The target is immunity protein 10 of a polymorphic toxin system from Mucilaginibacter.

Target sequence: METPFYISFSLKTPTGYDVICEFAIGDNREIAYALFDSLHGEEQYKENDLLHINLIETVEALPVKISSKCCNLEELGCNTKIIVRELFRQKNLKNYEE

Starting minibinder: QILISSRTDEEDDVDDEGNSLTVTQRMTILKVDDDDPDSLILIISFKFIRRRKGKPPKEYEFVMTLILPPNGNPPRVTIEVDDNGNVIITVTPQ

Predicted structure:
């Protein structure tokens, strides 16, 4: 893992929230922030929410949570599609550029 | 185990040059035990099919199976796309 930005999904457990899935977004801060902002979810914390989506920046090998959203299962699926599409766009630039 | 819910959602994204990404998501919720109505199994699967003009399609799939509420640490799944557009999935025990 060489990238500083991740989007992670975390699941509520008895001891808190554990990351169950994460996507390596790359090193472009503006793209990572814009991608996260486009995801479905609510920024208000709800105690009974099962899932959080987190924007993570790695600073000196330490993960730092920048922002978080709560989502339901339908939004989780929709958000996964958005994330994967952006990852393919980034890596296939000649096929998706301007 | 008793099926509570199952749904499949599929979306295609196609560019002007005929490259495409198909994402299929399936979510299945099962009841684990009639004696414990709060225990569920959540099965989430994703299938990605990437098509590029003049190249064979590539298919990737990953599946997560979670017991809710969790009674242990679920594995961590890390997803990245490399410079060739291949999906790399790493599963790490926690």
């Amino acid at each position: 893992m060489e990238t500083p930005f991740y989007i992670s999904f975390s699941l509520k457990t008895p001891t808190g929230y554990d990351v169950i899935c994460e996507f390596a977004i790359g090193d472009n801060r503006e793209i990572a922030y814009a991608l996260f902002d486009s995801l479905h979810g609510e920024e208000q914390y709800k105690e009974n929410d099962l899932l959080h989506i987190n924007l993570i920046e790695t600073v000196e090998a330490l993960p730092v949570k920048i922002s978080s959203k709560c989502c339901n299962l339908e939004e989780l699926g929709c958000n996964t599609k958005i994330i994967v599409r952006e990852l393919f766009r980034q890596k296939n630039l000649k096929n998706y550029e301007e | 185990q008793i099926l509570i819910s199952s749904r499949t959602d599929e979306e295609d994204d196609v560019d002007d040059e005929g490259n495409s990404l198909t994402v299929t998501q399936r979510m299945t919720i099962l009841k684990v035990d009639d004696d414990d109505p709060d225990s569920l199994i959540l099965i989430i699967s994703f299938k990605f099919i990437r098509r590029r003009k003049g190249k064979p399609p590539k298919e990737y799939e990953f599946v997560m199976t979670l017991i809710l509420p969790p009674n242990g640490n679920p594995p961590r799944v890390t997803i990245e796309v490399d410079d060739n557009g291949n999906v790399i999935i790493t599963v790490t025990p926690q």

All structures here are predicted, and every effect on binding is computed from the modelled interface rather than measured.

## Round 1: Q25K

With Q25K, in the binder's second strand, the design is far less likely to bind, by the model. The glutamine lies against G77 in a target helix, where the absence of a side chain allows a close approach. The lysine variant cannot be placed reliably on the target, which suggests that this spot is selective. The starting sequence remains the working design.

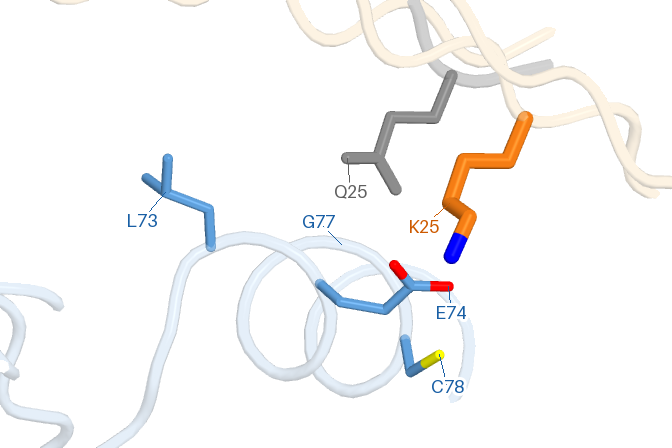
Q25K near target L73, E74, G77 and C78, with the old side chain gray, the new one orange and target residues blue. The close-ups each come from a single predicted structure, whose polar contacts are dashed; the text counts only contacts that most of the models share.

## Round 2: D13N

D13N, in the first strand, is predicted to be harmless but brings no gain, and is not kept. The neutral amide gives up a salt bridge to target R85, yet still touches that residue and also reaches target F88. The added packing may offset the lost charge pair.

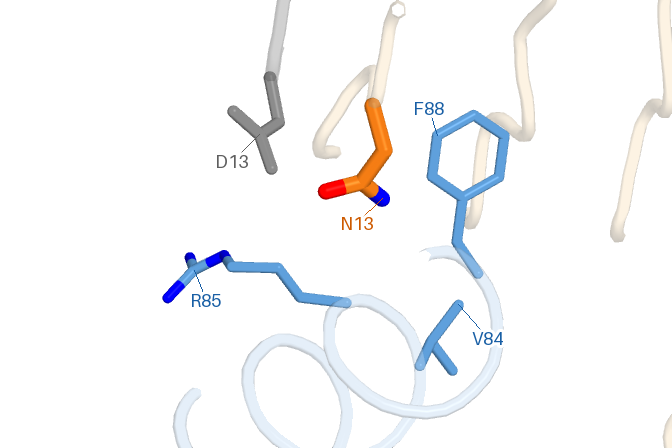
D13N beside target V84, R85 and F88.

## Round 3: V77T

V77T, in the fifth strand, ranks far higher and enters the working design. Both residues form backbone hydrogen bonds with target I20 and E22, pairing a binder strand with a target strand. Threonine also meets target C21, while elsewhere binder Q25 gains a hydrogen bond to the backbone of target G77, and binder D13 a salt bridge to target R89. Threonine keeps valine's branched shape but trades a methyl for a hydroxyl, which may seat the sheet more favorably.

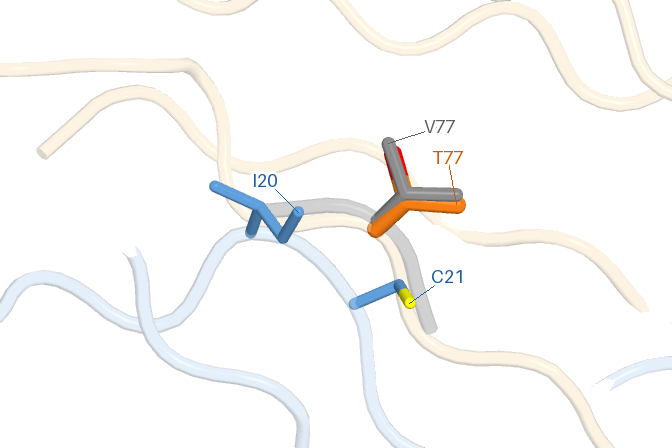
V77T with target I20 and C21.

## Round 4: D9F

The first-strand substitution D9F underperforms in silico and is dropped. Aspartate forms a salt bridge with target K81, whereas phenylalanine finds no lasting partner. The binder shifts, and its Q25 loses a hydrogen bond to target T80. An acid seems to suit the neighboring lysine better than a bulky ring does.

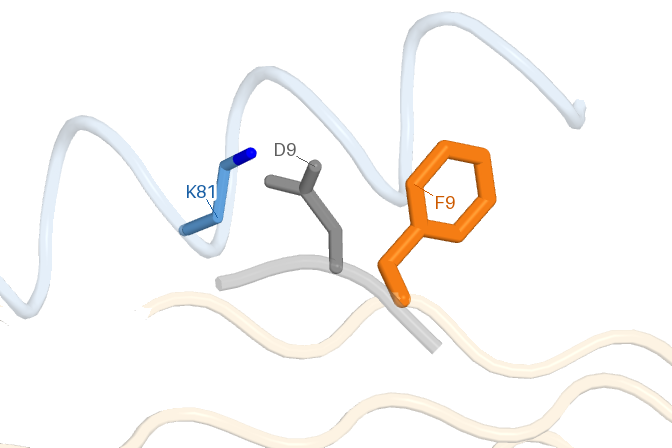
D9F next to target K81.

## Round 5: D15F/N71V

D15F/N71V is expected to give a weaker binder and is set aside. In the first strand, F15 reaches target R89, where the aspartate had no stable contact. In a loop, V71 loses the asparagine's faint touch on target P14. The salt bridge from binder D9 to target K81 and the hydrogen bond from binder Q25 to target T80 also disappear, perhaps outweighing the new packing. Neither substitution can be blamed alone.

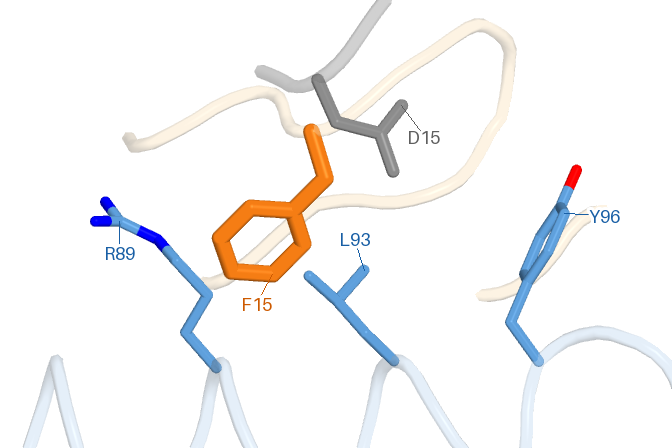
D15F near target R89, L93 and Y96.

## Round 6: Q25M

Q25M ranks lower, so glutamine stays. In the working design, Q25 rests against target G77 and K81 and hydrogen-bonds to target T80 and the G77 backbone. Methionine retains only the packing against G77. Its size is similar, so the missing amide is the likely cost.

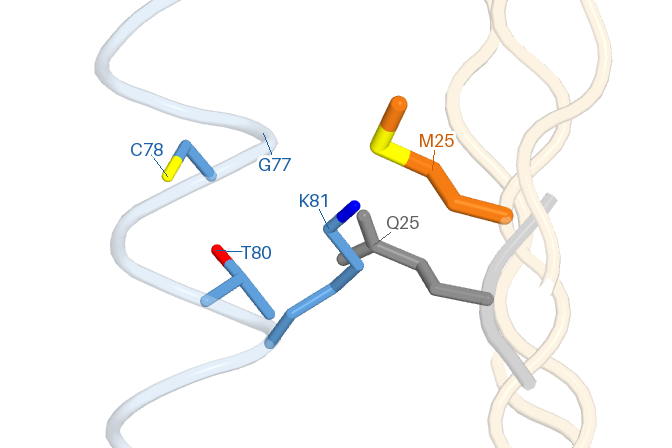
Q25M facing target G77, C78, T80 and K81.

## Round 7: P69D/I79V

P69D/I79V outperforms the working design in silico, and both substitutions are carried forward. Loop position 69 only grazes target L11, before and after. In the fifth strand, valine preserves isoleucine's backbone bonds to target E22 and A24 and its contact with target F23. Nearby, binder P70 settles against target L11 and T13, while binder P74 leaves target D18 and I20. This loop rearrangement may account for the gain, but the credit cannot be divided between the substitutions.

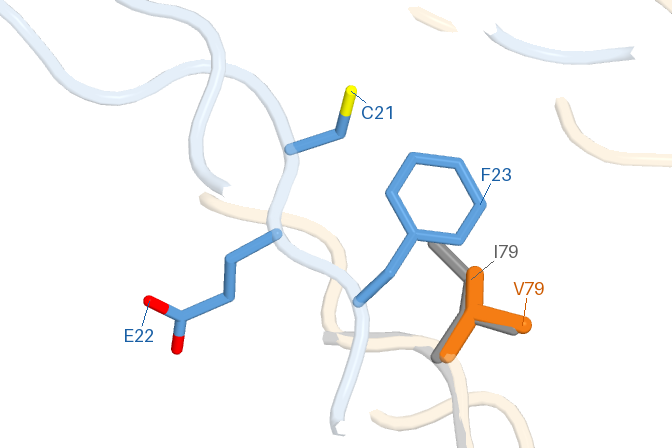
I79V alongside target C21, E22 and F23.

## Round 8: Y60I

Y60I, in the fourth strand, leaves the ranking about the same and is not adopted. Isoleucine contacts target F88 as tyrosine does, so an aromatic ring appears unnecessary. Binder R52 gains a hydrogen bond to the backbone of target Y96 as binder R50 loses its bond to target N92.

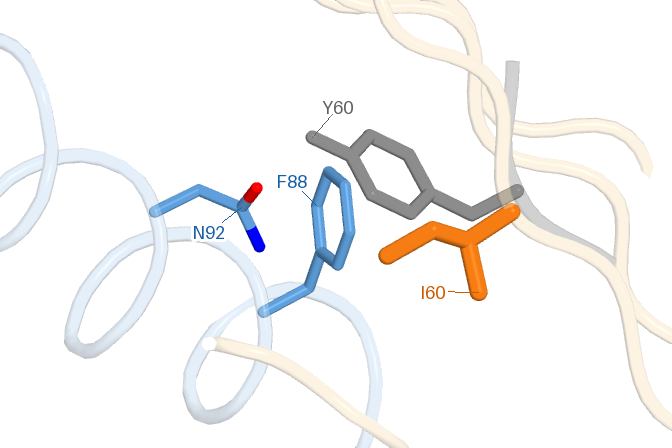
Y60I with target F88 and N92.

## Round 9: K58R/R76N

Together, K58R/R76N are predicted to be harmful, and neither is kept. In the fourth strand, R58 makes firmer contact with target Y96. In the fifth, N76 still touches target V19 and adds hydrogen bonds to target E22 and the C21 backbone. These local gains do not explain the decline. It may arise elsewhere, since binder Q25 and R50 lose their hydrogen bonds to target T80 and N92, respectively.

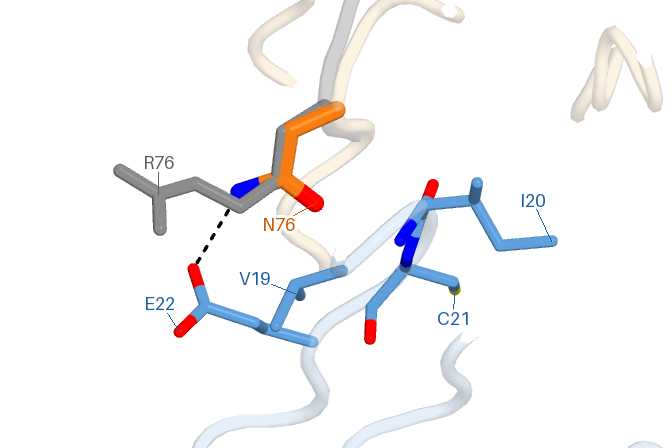
R76N beside target V19, I20, C21 and E22.

## Round 10: V81I

The fifth-strand substitution V81I performs about equally in silico, and valine stays. Valine sits against target L87 and K91, and the longer isoleucine also reaches target F88. The site apparently has room for an extra carbon without rewarding it.

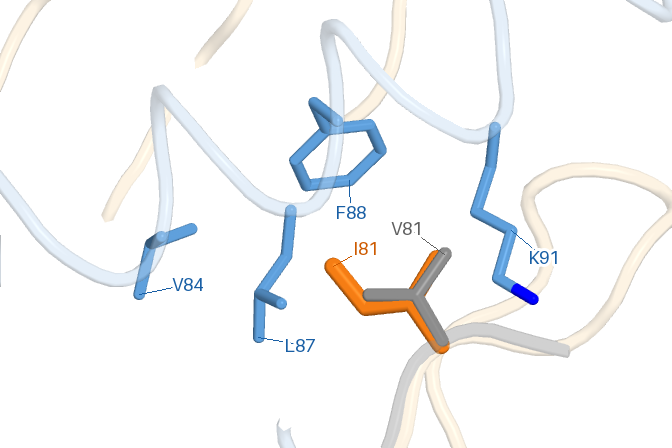
V81I among target V84, L87, F88 and K91.

## Round 11: Q25D/N84Q

By the model, Q25D/N84Q is less likely to bind, and it is discarded. D25 forms salt bridges with target K81 and R85 but gives up glutamine's hydrogen bonds to target G77 and T80. Loop residue 84 loses a marginal contact with target N95. Charge pairing may be a poor replacement for the amide's fit, although the loop substitution could contribute.

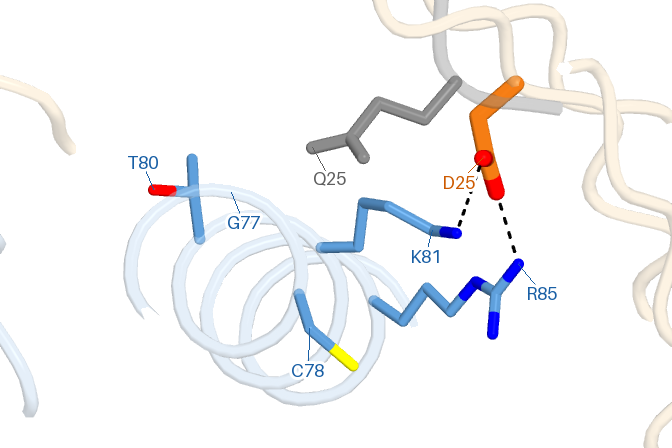
Q25D with target G77, C78, T80, K81 and R85.

## Round 12: M64Y/V79Y

M64Y/V79Y ranks far lower and is rejected. In the fourth strand, Y64 keeps methionine's contact with target F23 but exchanges target C21 for T80. Y79 retains the backbone pairing and extends to target V84 and L87. Meanwhile binder T77 parts from target C21, and binder Q25 no longer bonds to target T80. The large rings plausibly crowd the area around target F23, though their separate effects are unknown.

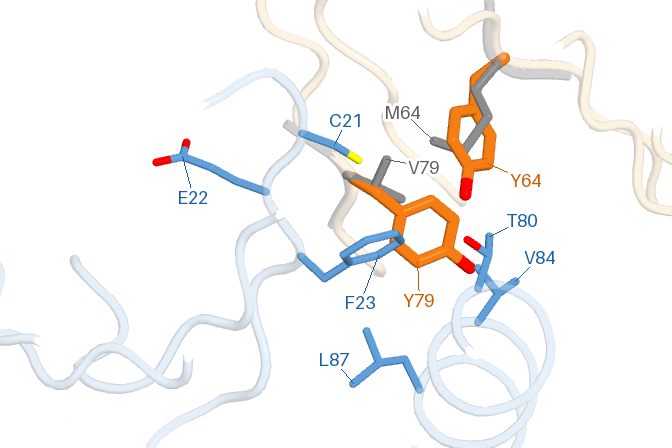
M64Y/V79Y among target C21, E22, F23, T80, V84 and L87.

## Round 13: F48V

F48V, in the third strand, is expected to make a stronger binder and joins the working design. Phenylalanine contacts target V84 and F88, and valine keeps only F88. However, binder E11 and D13 now lie against target R85, and binder L21 against target R89. The smaller side chain, well suited to a strand, may let this part of the sheet settle closer to the helix.

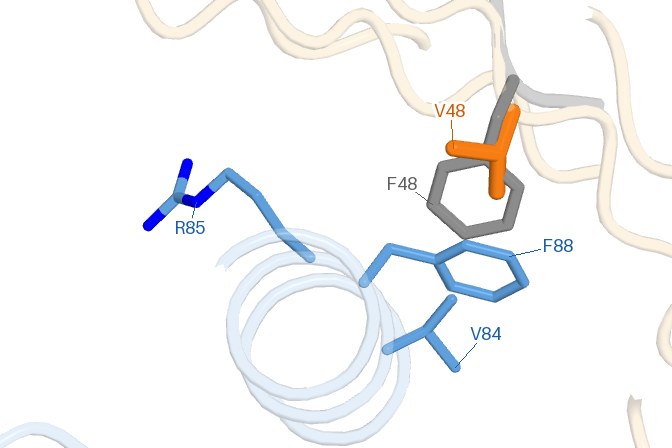
F48V facing target V84, R85 and F88.

## Round 14: R52A

The loop substitution R52A is predicted to be neutral and is not retained. Alanine touches target Y96 just as arginine does, suggesting that neither length nor positive charge matters much here.

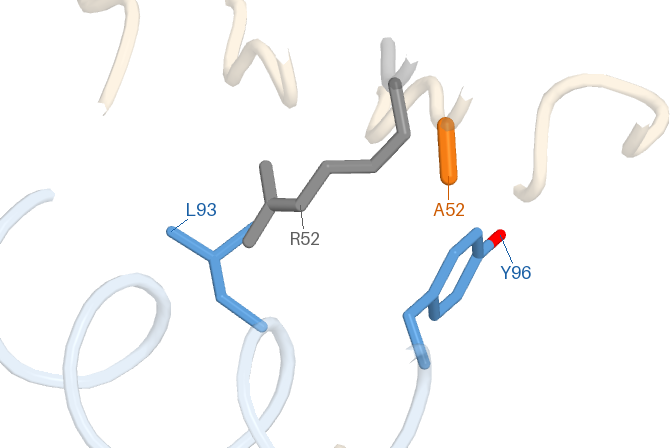
R52A near target L93 and Y96.

## Round 15: V79K

V79K underperforms by a wide margin in silico, so valine remains. The backbone bonds to target E22 and A24 and the packing against target F23 give way to glancing contacts with target Y6 and E22. The binder moves, and its T77 loses the backbone bond to target I20. A long, charged side chain at this nonpolar site probably disrupts the strand pairing.

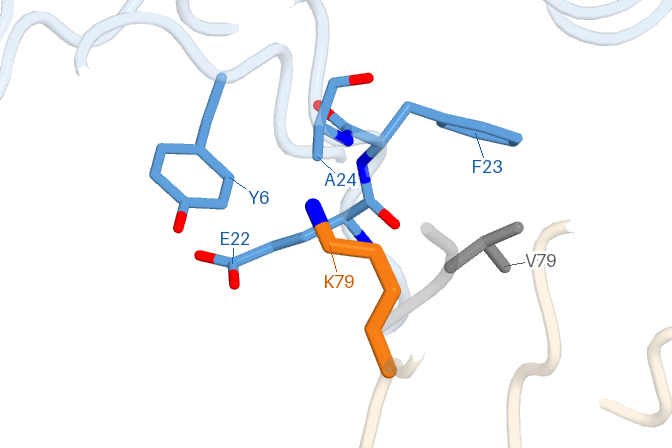
V79K near target Y6, E22, F23 and A24, with the old binder laid onto the new pose.

## Round 16: R52V/G85T

R52V/G85T ranks about level with the working design, which stays unchanged. V52 maintains the contact with target Y96. In the sixth strand, where glycine only skims the helix, T85 rests on target F88 and hydrogen-bonds to target N95. These additions bring the pair no evident benefit.

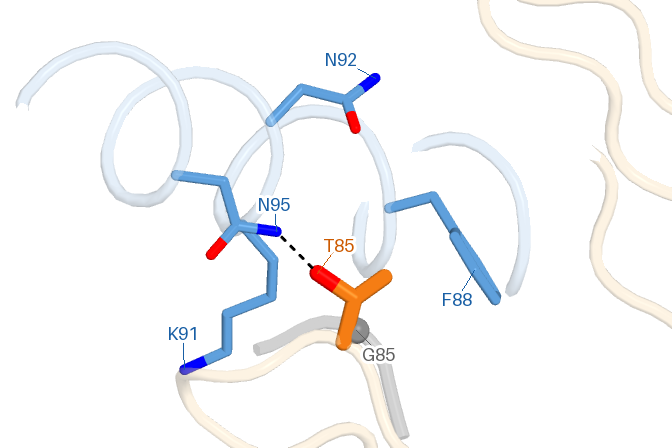
G85T beside target F88, K91, N92 and N95.

## Round 17: R7S/G85E

With R7S/G85E, the design is about as likely to bind, by the model, and the pair is not adopted. In the first strand, serine loses arginine's hydrogen bond to the backbone of target E74. E85 only brushes target F88, K91, N92 and N95. Both positions seem peripheral.

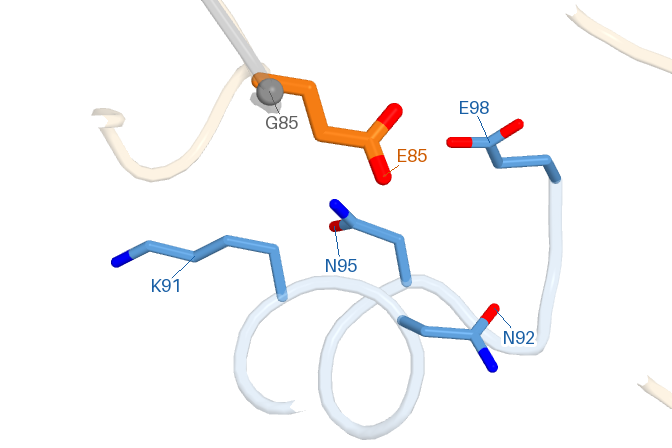
G85E near target K91, N92, N95 and E98.

## Round 18: Q25K/F46Q

Q25K/F46Q is predicted to be very harmful and is not kept. In the working design, Q25 hydrogen-bonds to the target helix, and F46, in the third strand, covers target T80 and V84. The variant yields no dependable arrangement from which to read new contacts. Q25K alone has a similar effect in round 1, so the cost of F46Q cannot be judged.

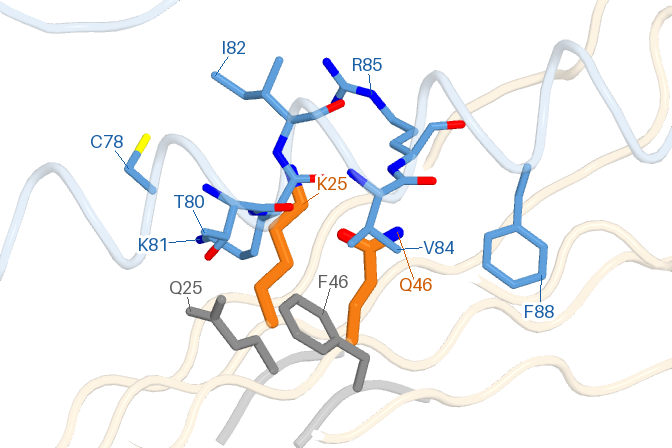
Q25K/F46Q laid onto the earlier design's pose, near target T80, K81, V84, R85 and F88.

## What the target asks of a binder

The best design overall carries P69D/I79V along with V77T and F48V, and ranks far higher than the start.

Final sequence: QILISSRTDEEDDVDDEGNSLTVTQRMTILKVDDDDPDSLILIISFKVIRRRKGKPPKEYEFVMTLILDPNGNPPRTTVEVDDNGNVIITVTPQ

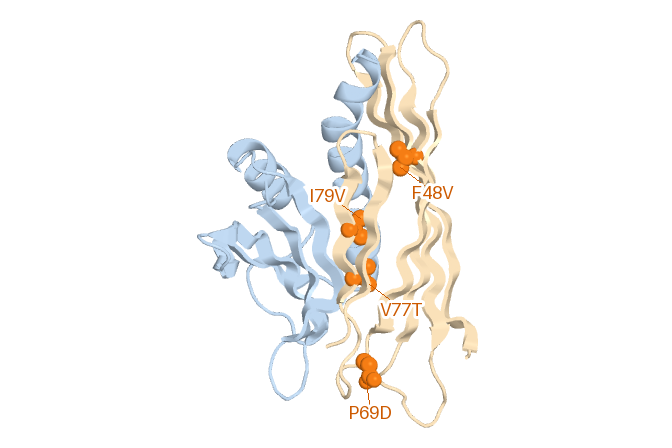
The final complex, with the target pale blue, the binder pale orange and the side chains that differ from the start as orange spheres.

The predictions favor a binder sheet that pairs its edge with the target strand at I20, E22 and A24 and lays its face against the target helix. On the pairing edge, they favor threonine at binder position 77 and a compact, nonpolar residue such as valine at 79. Beside these, binder M64, L66 and L68 supply hydrophobic cover for target L11, I20, C21 and F23.

Along the helix, the preferred residue at binder position 25 is glutamine, hydrogen-bonded to target G77 and T80. Binder F46 covers target V84, while valine at 48, favored over phenylalanine, joins binder L21, Y60, F62, V81 and V87 around target F88. Acidic binder residues 9, 11 and 13 face target K81, R85 and R89, although 13 also accepts asparagine. Binder positions 7, 52, 60, 81 and 85 tolerate the substitutions tried.

The predictions argue against lysine at binder position 25 or 79, methionine at 25, phenylalanine at 9, and tyrosines at 64 and 79 together. They give little reward for added contacts as such, especially when these come at the expense of the strand pairing or the glutamine's hydrogen bonds.